The starting design is a 71-residue minibinder with two helices, a connecting loop and an acidic tail. Modelling finds no convincing way to seat it on its target, the UPF0303 protein Smed_2872 from Sinorhizobium medicae.

Starting design: DEEEDEDETPEEREARLRRKFERKAERVKEYAREYGLPFITDEAVDEILRRRPEFVVKHNLSDDDLFDLDN

Target: MNIDNDLRRIALQEQQLQFERFDLDTAWKLGVTLRRMAAERKLGCVIDITLFSMQVFYAALDGATPDNPNWVRRKRNTVFRLFKSSYATGLSLLKQQTNLQAKLGLADAEFAAHGGSFPIVVKGTGCIGAVTVSGLPQRDDHNLVVEALAELLGANHDELKLES

The predicted pose of the binder on its target:
């Protein structure tokens, strides 16, 4: 893994994976796409879509654990504070050899700089929420979200995905 | 919207960021009204966005530390 290459790819993902419009039907389609991908691959995780103060989609797949919802909340809080994916935040902190508490005073109980949460951005408006997966290794949590967004938006996943 | 000015004081930077995030907050509120998303309340938007300028200045964050949805 090359941190700089990943950060560059994630910046491209965040720039490209934005919506012209996002409403409750969009949230449903995104959530179902994520659940389908996870179920087909037999992945044990939870899926959350939250538009600021309201959760508008939630699913738990076989193999999810009681800790997964807490990780969802902590990852989502990081996106809402920094308006970056939780994986980009984590990789940036790793590169700087620091953490959320030391650099930003953000408590571990409430924030997590781990892959899996991604901002929901409407072009011309801004971030209105986040989509989050938790239960897999953090790179896989992040990648599943990005893949589902690319499919839903008709984006070129091969050009956006992280390099192996 | 407004770009960082290398000569500005911390107070001027905070004021610029307050205007920027106030405009972002108003755009999100307008979007919520237009698309009938009443659960995205003015209060929720303000809570998420109100503390951003202070947070940014307190921790001396750059644009690389913050994803700007307009850029």
């Amino acid at each position: 893994m090359n941190i700089d290459n990943d950060l560059r790819r994630i910046a491209l993902q965040e720039q490209q994976l934005q919506f012209e419009r996002f409403d409750l039907d969009t949230a449903w389609k995104l959530g179902v796409t994520l659940r389908r991908m996870a179920a087909e691959r037999k992945l044990g995780c939870v899926i959350d879509i939250t538009l600021f103060s309201m959760q508008v989609f939630y699913a738990a797949l076989d193999g999810a654990t009681p800790d997964n919802p807490n990780w969802v909340r902590r990852k989502r809080n990081t996106v809402f504070r920094l308006f970056k994916s939780s994986y980009a935040t984590g990789l940036s902190l790793l590169k700087q050899q620091t953490n959320l508490q030391a650099k930003l005073g953000l408590a571990d109980a409430e924030f997590a700089a781990h892959g899996g949460s991604f901002p929901i951005v409407v072009k011309g408006t801004g971030c209105i929420g986040a989509v989050t997966v938790s239960g897999l290794p953090q790179r896989d949590d992040h990648n599943l979200v990005v893949e589902a967004l690319a499919e839903l938006l008709g984006a070129n996943h091969d050009e956006l995905k992280l390099e192996s | 919207d407004e770009e960082e000015d290398e000569d500005e004081t911390p107070e001027e930077r905070e004021a610029r960021l307050r205007r920027k995030f106030e405009r972002k907050a108003e755009r999100v509120k307008e979007y919520a009204r237009e698309y009938g998303l009443p659960f995205i309340t003015d209060e929720a938007v303000d809570e998420i966005l109100r503390r951003r300028p202070e947070f940014v200045v307190k921790h001396n964050l750059s644009d690389d530390d913050l994803f700007d949805l307009d850029n």

All structures here are model-generated, and binding effects are predicted from them rather than measured. Residues belong to the binder unless marked as the target's.

Introduced into this binder, Y35H+I48T improves predicted binding and gives the first working design. The binder now settles into place, with T48 on the second helix against target F52 and F83, while H35 on the first has no consistent partner. Without a reliable earlier pose, the contacts cannot show which mutation matters.

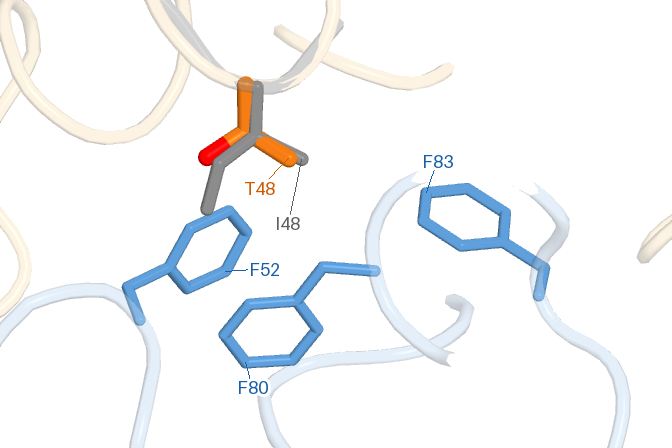
I48T beside target F52, F80 and F83, with the old side chain gray, the new one orange and target residues blue. Dashes in these pictures mark polar contacts in a single prediction; a bond that most other predictions lack is treated as absent in the text.

Once F39G+F55L+F67R is made, the predicted interaction weakens. Previously, loop residue F39 lay on target L24, L51, M54 and V56, second-helix F55 on target R81, L104 and L106, and tail residue F67 on target E14, F83 and K84. Removing these rings together may be why the binder loses its defined placement.

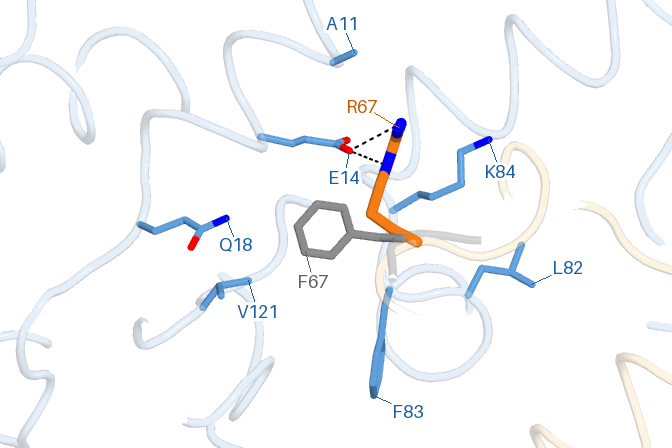
F67R near target E14, L82, F83 and K84.

Put simply, L49M+L66V+F67R is predicted to make the binder stick more tightly, and this becomes the working design. M49 and V66 retain their predecessors' partners, target F83 and L82 respectively. R67 keeps the backbone hydrogen bond to target L82 and adds a salt bridge to target E14, which plausibly outweighs having positive target K84 nearby.

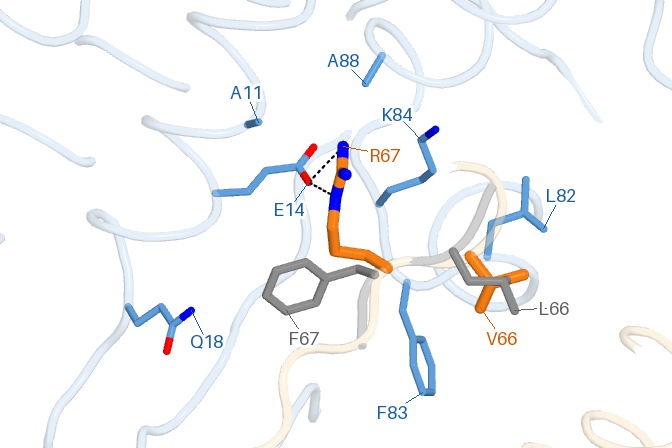
F67R and L66V near target E14, L82, F83 and K84.

Against the working design, V28N+L69R loses heavily on predicted binding. L69 had no regular partner, but V28 on the first helix rested against target F52, T125 and I128. Polar asparagine probably suits that largely hydrophobic patch poorly, although this candidate has no dependable pose to inspect.

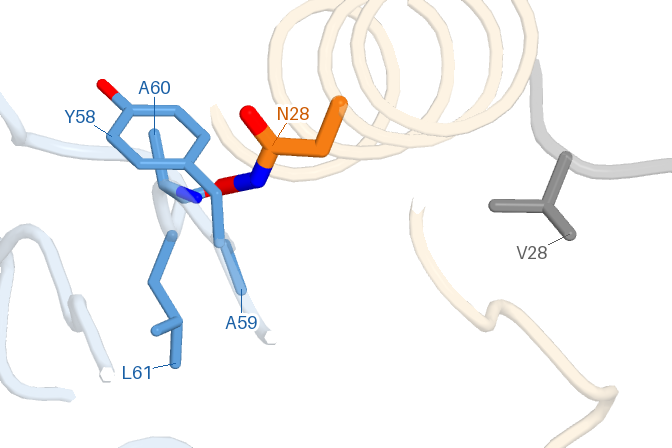
V28N near target Y58, A59, A60 and L61, with the old binder laid onto the new pose.

As a result of H35W+F39W+F55E, predicted affinity decreases. Both tryptophans keep the existing packing partners. E55 forms a salt bridge with target R81 but gives up target L82, L104 and L106, suggesting that a charge pair is poor compensation for uncovering these leucines.

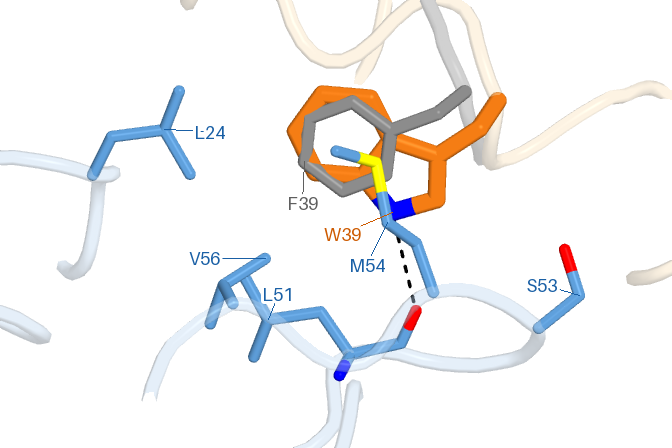
F39W among target L24, L51, M54 and V56.

Modelled with the target, the E22R+T48I+R67F candidate appears to bind more weakly. Position 22 stays out of steady contact, and I48 reaches target F83 as well as target F52. F67, however, comes away from the surface, so losing the salt bridge and backbone bond there is a likely cost.

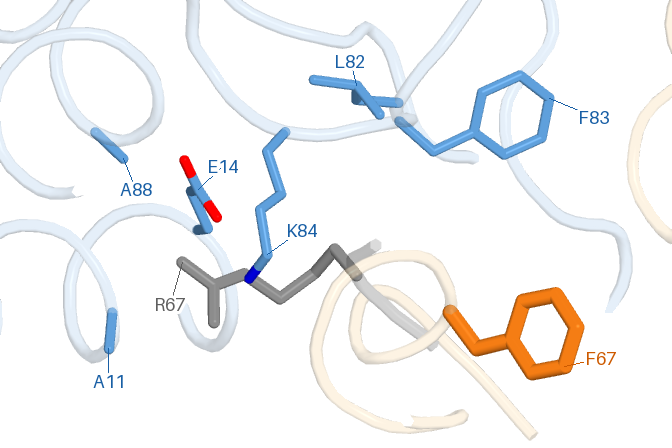
R67F near target E14, L82, F83 and K84.

Introducing T48F+H59Y+R67Y is a predicted setback. F48 reaches target F80, but Y59 keeps only the hydrogen bond to the backbone of target L104, where histidine also bonded to target K103. Y67 offers target E14 a neutral hydrogen bond, perhaps a poorer match than arginine's charge.

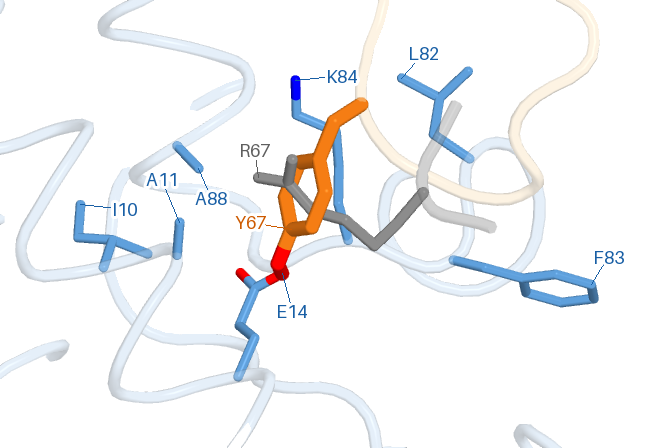
R67Y near target E14, F83 and K84.

Once R51E+R52S+D65E is made, the predicted interaction is about as strong as before, so the working design stays. E65 keeps the salt bridge to target K103 and adds a hydrogen bond to target Q96. E51 only grazes target R81, and S52 drops arginine's bonds to the backbone of target F80 and R81. Gains and losses may cancel.

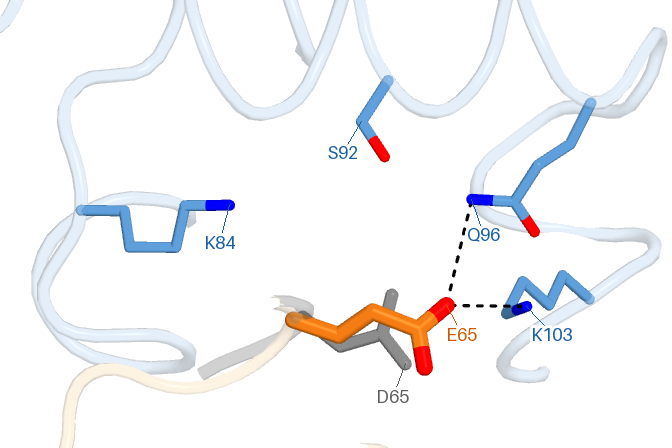
D65E near target K84, S92, Q96 and K103.

In short, R27F+F39M is expected to loosen the binder's hold. F27 rests on target T125 as arginine did, while M39 no longer reaches target V56. A flexible methionine may cover this hydrophobic patch less well than a flat ring.

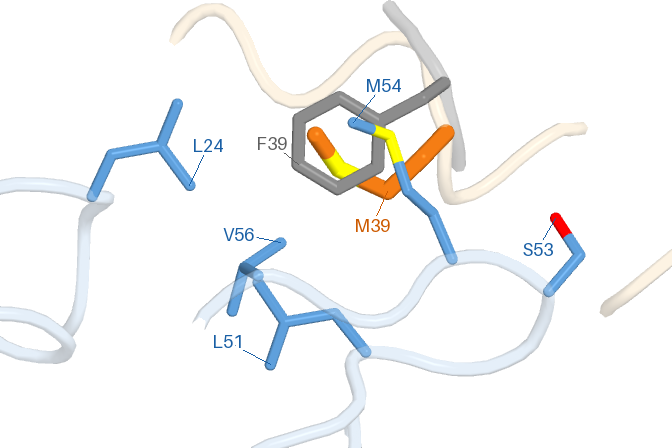
F39M among target L24, L51, M54 and V56.

Compared with the working design, A32L loses on predicted binding. Alanine had no lasting contact from this first-helix site, and leucine merely brushes target F52. Meanwhile F39 slips off target L51 and V56, so the extra bulk may disturb how the neighbouring loop sits.

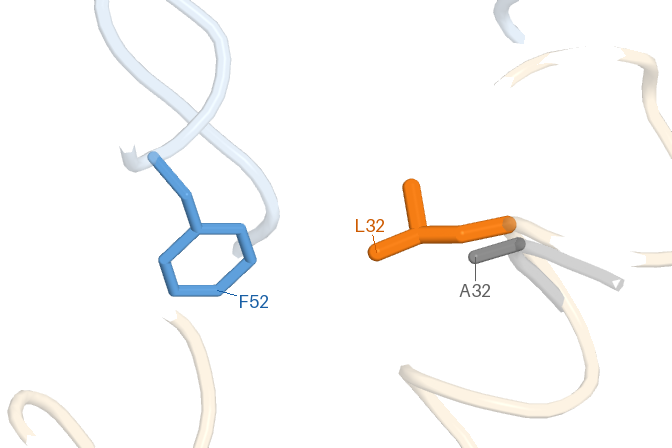
A32L beside target F52.

With F39G+R67F+L69F, computed affinity falls. F69 finds new packing on target K84, S92, L93, K103 and L104. That apparently cannot make up for glycine vacating the patch around target L24 and M54 while F67 forfeits the salt bridge to target E14.

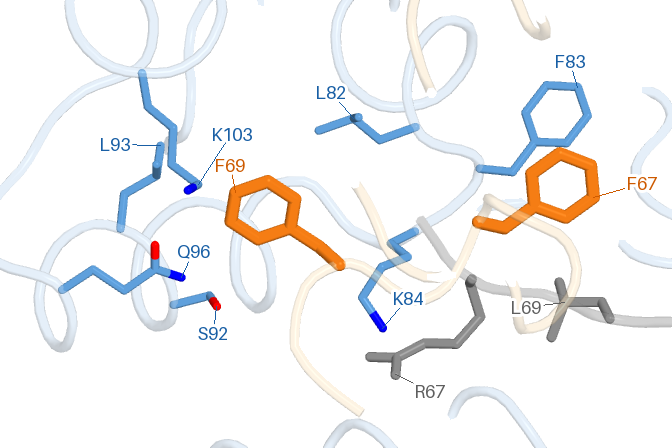
R67F and L69F near target L82, F83, K84, L93 and K103.

The R52S candidate, modelled in complex, appears to be a stronger binder and becomes the working design. Arginine on the second helix hydrogen-bonded to the backbone of target F80 and R81, whereas serine only skims target F83. These contacts do not explain the gain, though removing a bulky positive side chain beside target R81 might relieve crowding or repulsion.

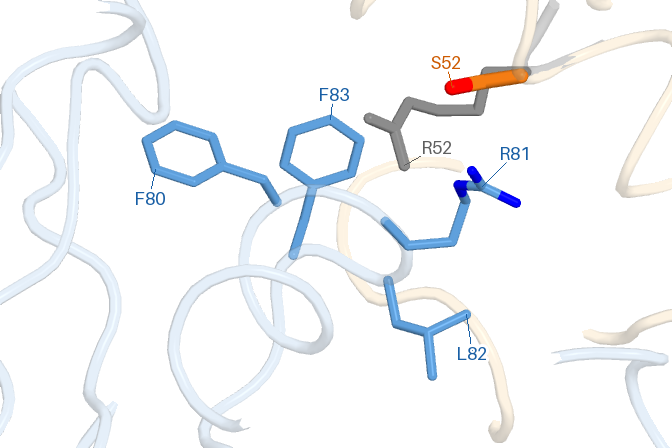
R52S beside target F80, R81, L82 and F83.

Brought into this design, F39G+D68V sets predicted binding back. Position 68 has no steady partner before or after. G39 hydrogen-bonds to target S53 through its backbone, but has no side chain to cover the hydrophobic patch, which is the likelier source of the loss.

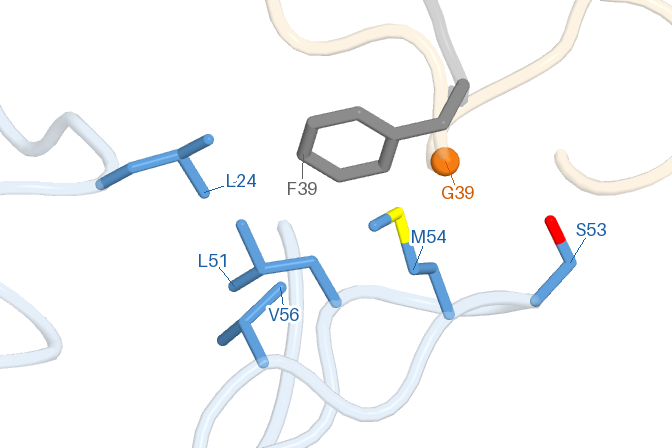
F39G among target L24, L51, S53, M54 and V56.

Once R51Q+S52N+R67D is made, the predicted interaction is severely undermined. Q51 hydrogen-bonds to target R81 and N52 leans on target F83, both seemingly harmless. D67 keeps the backbone bond to target L82 but puts a negative charge beside target E14, probably turning attraction into repulsion.

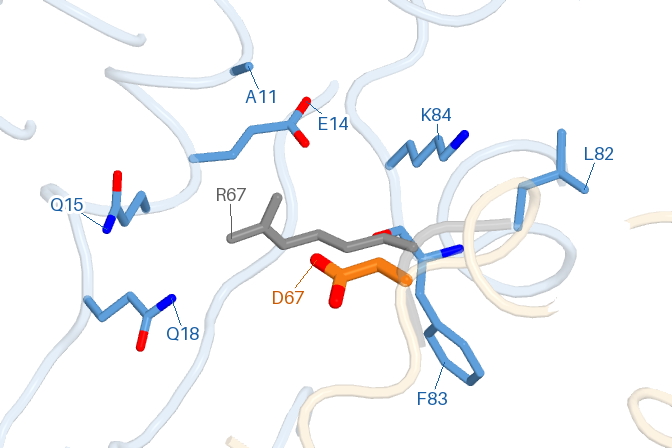
R67D near target E14, L82, F83 and K84.

Put plainly, R51Q+D70P is predicted to make the binder stick less tightly. Q51 removes a like-charge pairing with target R81, and position 70 still has no settled partner, so local contacts offer little explanation. Elsewhere, F21 leaves target F83 and V28 leaves target I128, hinting that the first helix shifts.

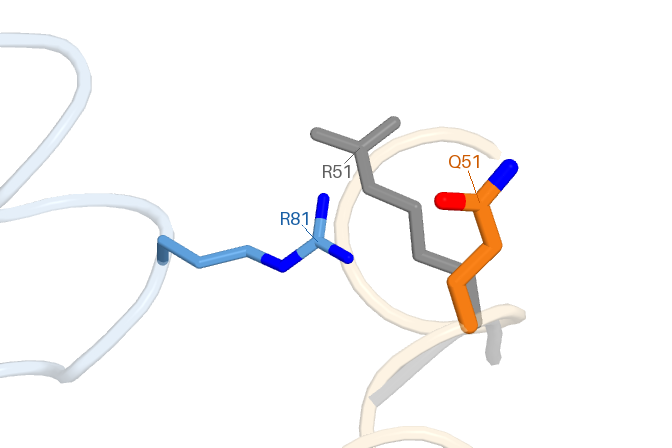
R51Q beside target R81.

Against the working design, A44F probably loses on predicted binding. From the second helix, the ring presses on target F52 and S53, which alanine hardly reached. However, F21, R27 and V28 each lose a contact, so the larger side chain may nudge the first helix aside.

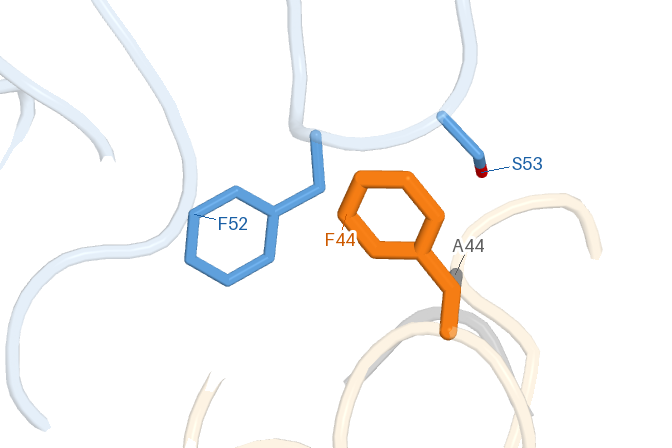
A44F beside target F52 and S53.

The best design overall carries Y35H+I48T+L49M+R52S+L66V+F67R. It is predicted to bind far better than the start, with moderate confidence in the modelled interface.

Final design: DEEEDEDETPEEREARLRRKFERKAERVKEYAREHGLPFITDEAVDETMRRSPEFVVKHNLSDDDVRDLDN

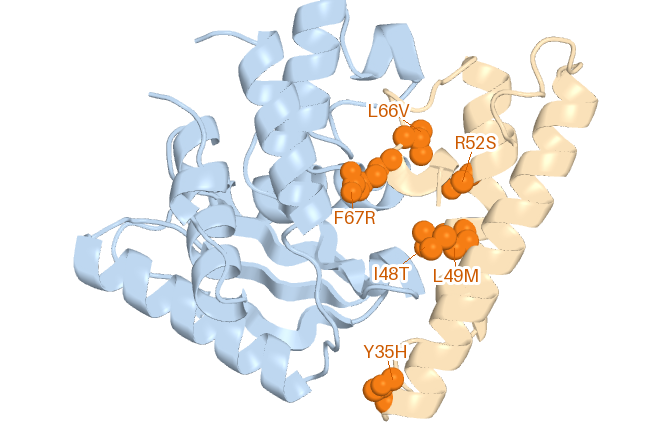
The whole final complex, with the target pale blue, the binder pale orange and side chains that differ from the start as orange spheres.

For this target, the predictions favor well-fitted hydrophobic side chains: phenylalanine at 39 over target L24, L51, M54 and V56, phenylalanine at 55 over target L82, L104 and L106, and valine at 28 against target F52 and I128. I40, V45, T48 and M49 fill in around target F52 and F83. Among polar contacts, they favor arginine at 67 facing target E14, and the best design also keeps an acid at 65 for target K103 and histidine at 59 for the nearby target backbone. Small residues are preferred at 32 and 52, and probably at 44. Only those three preferences come from single mutations, and the rest are inferred from combinations. The predictions argue against stripping the rings from 39 or 55, making 28 polar, placing an acid beside target E14, or adding bulk that gains a local contact while unseating others.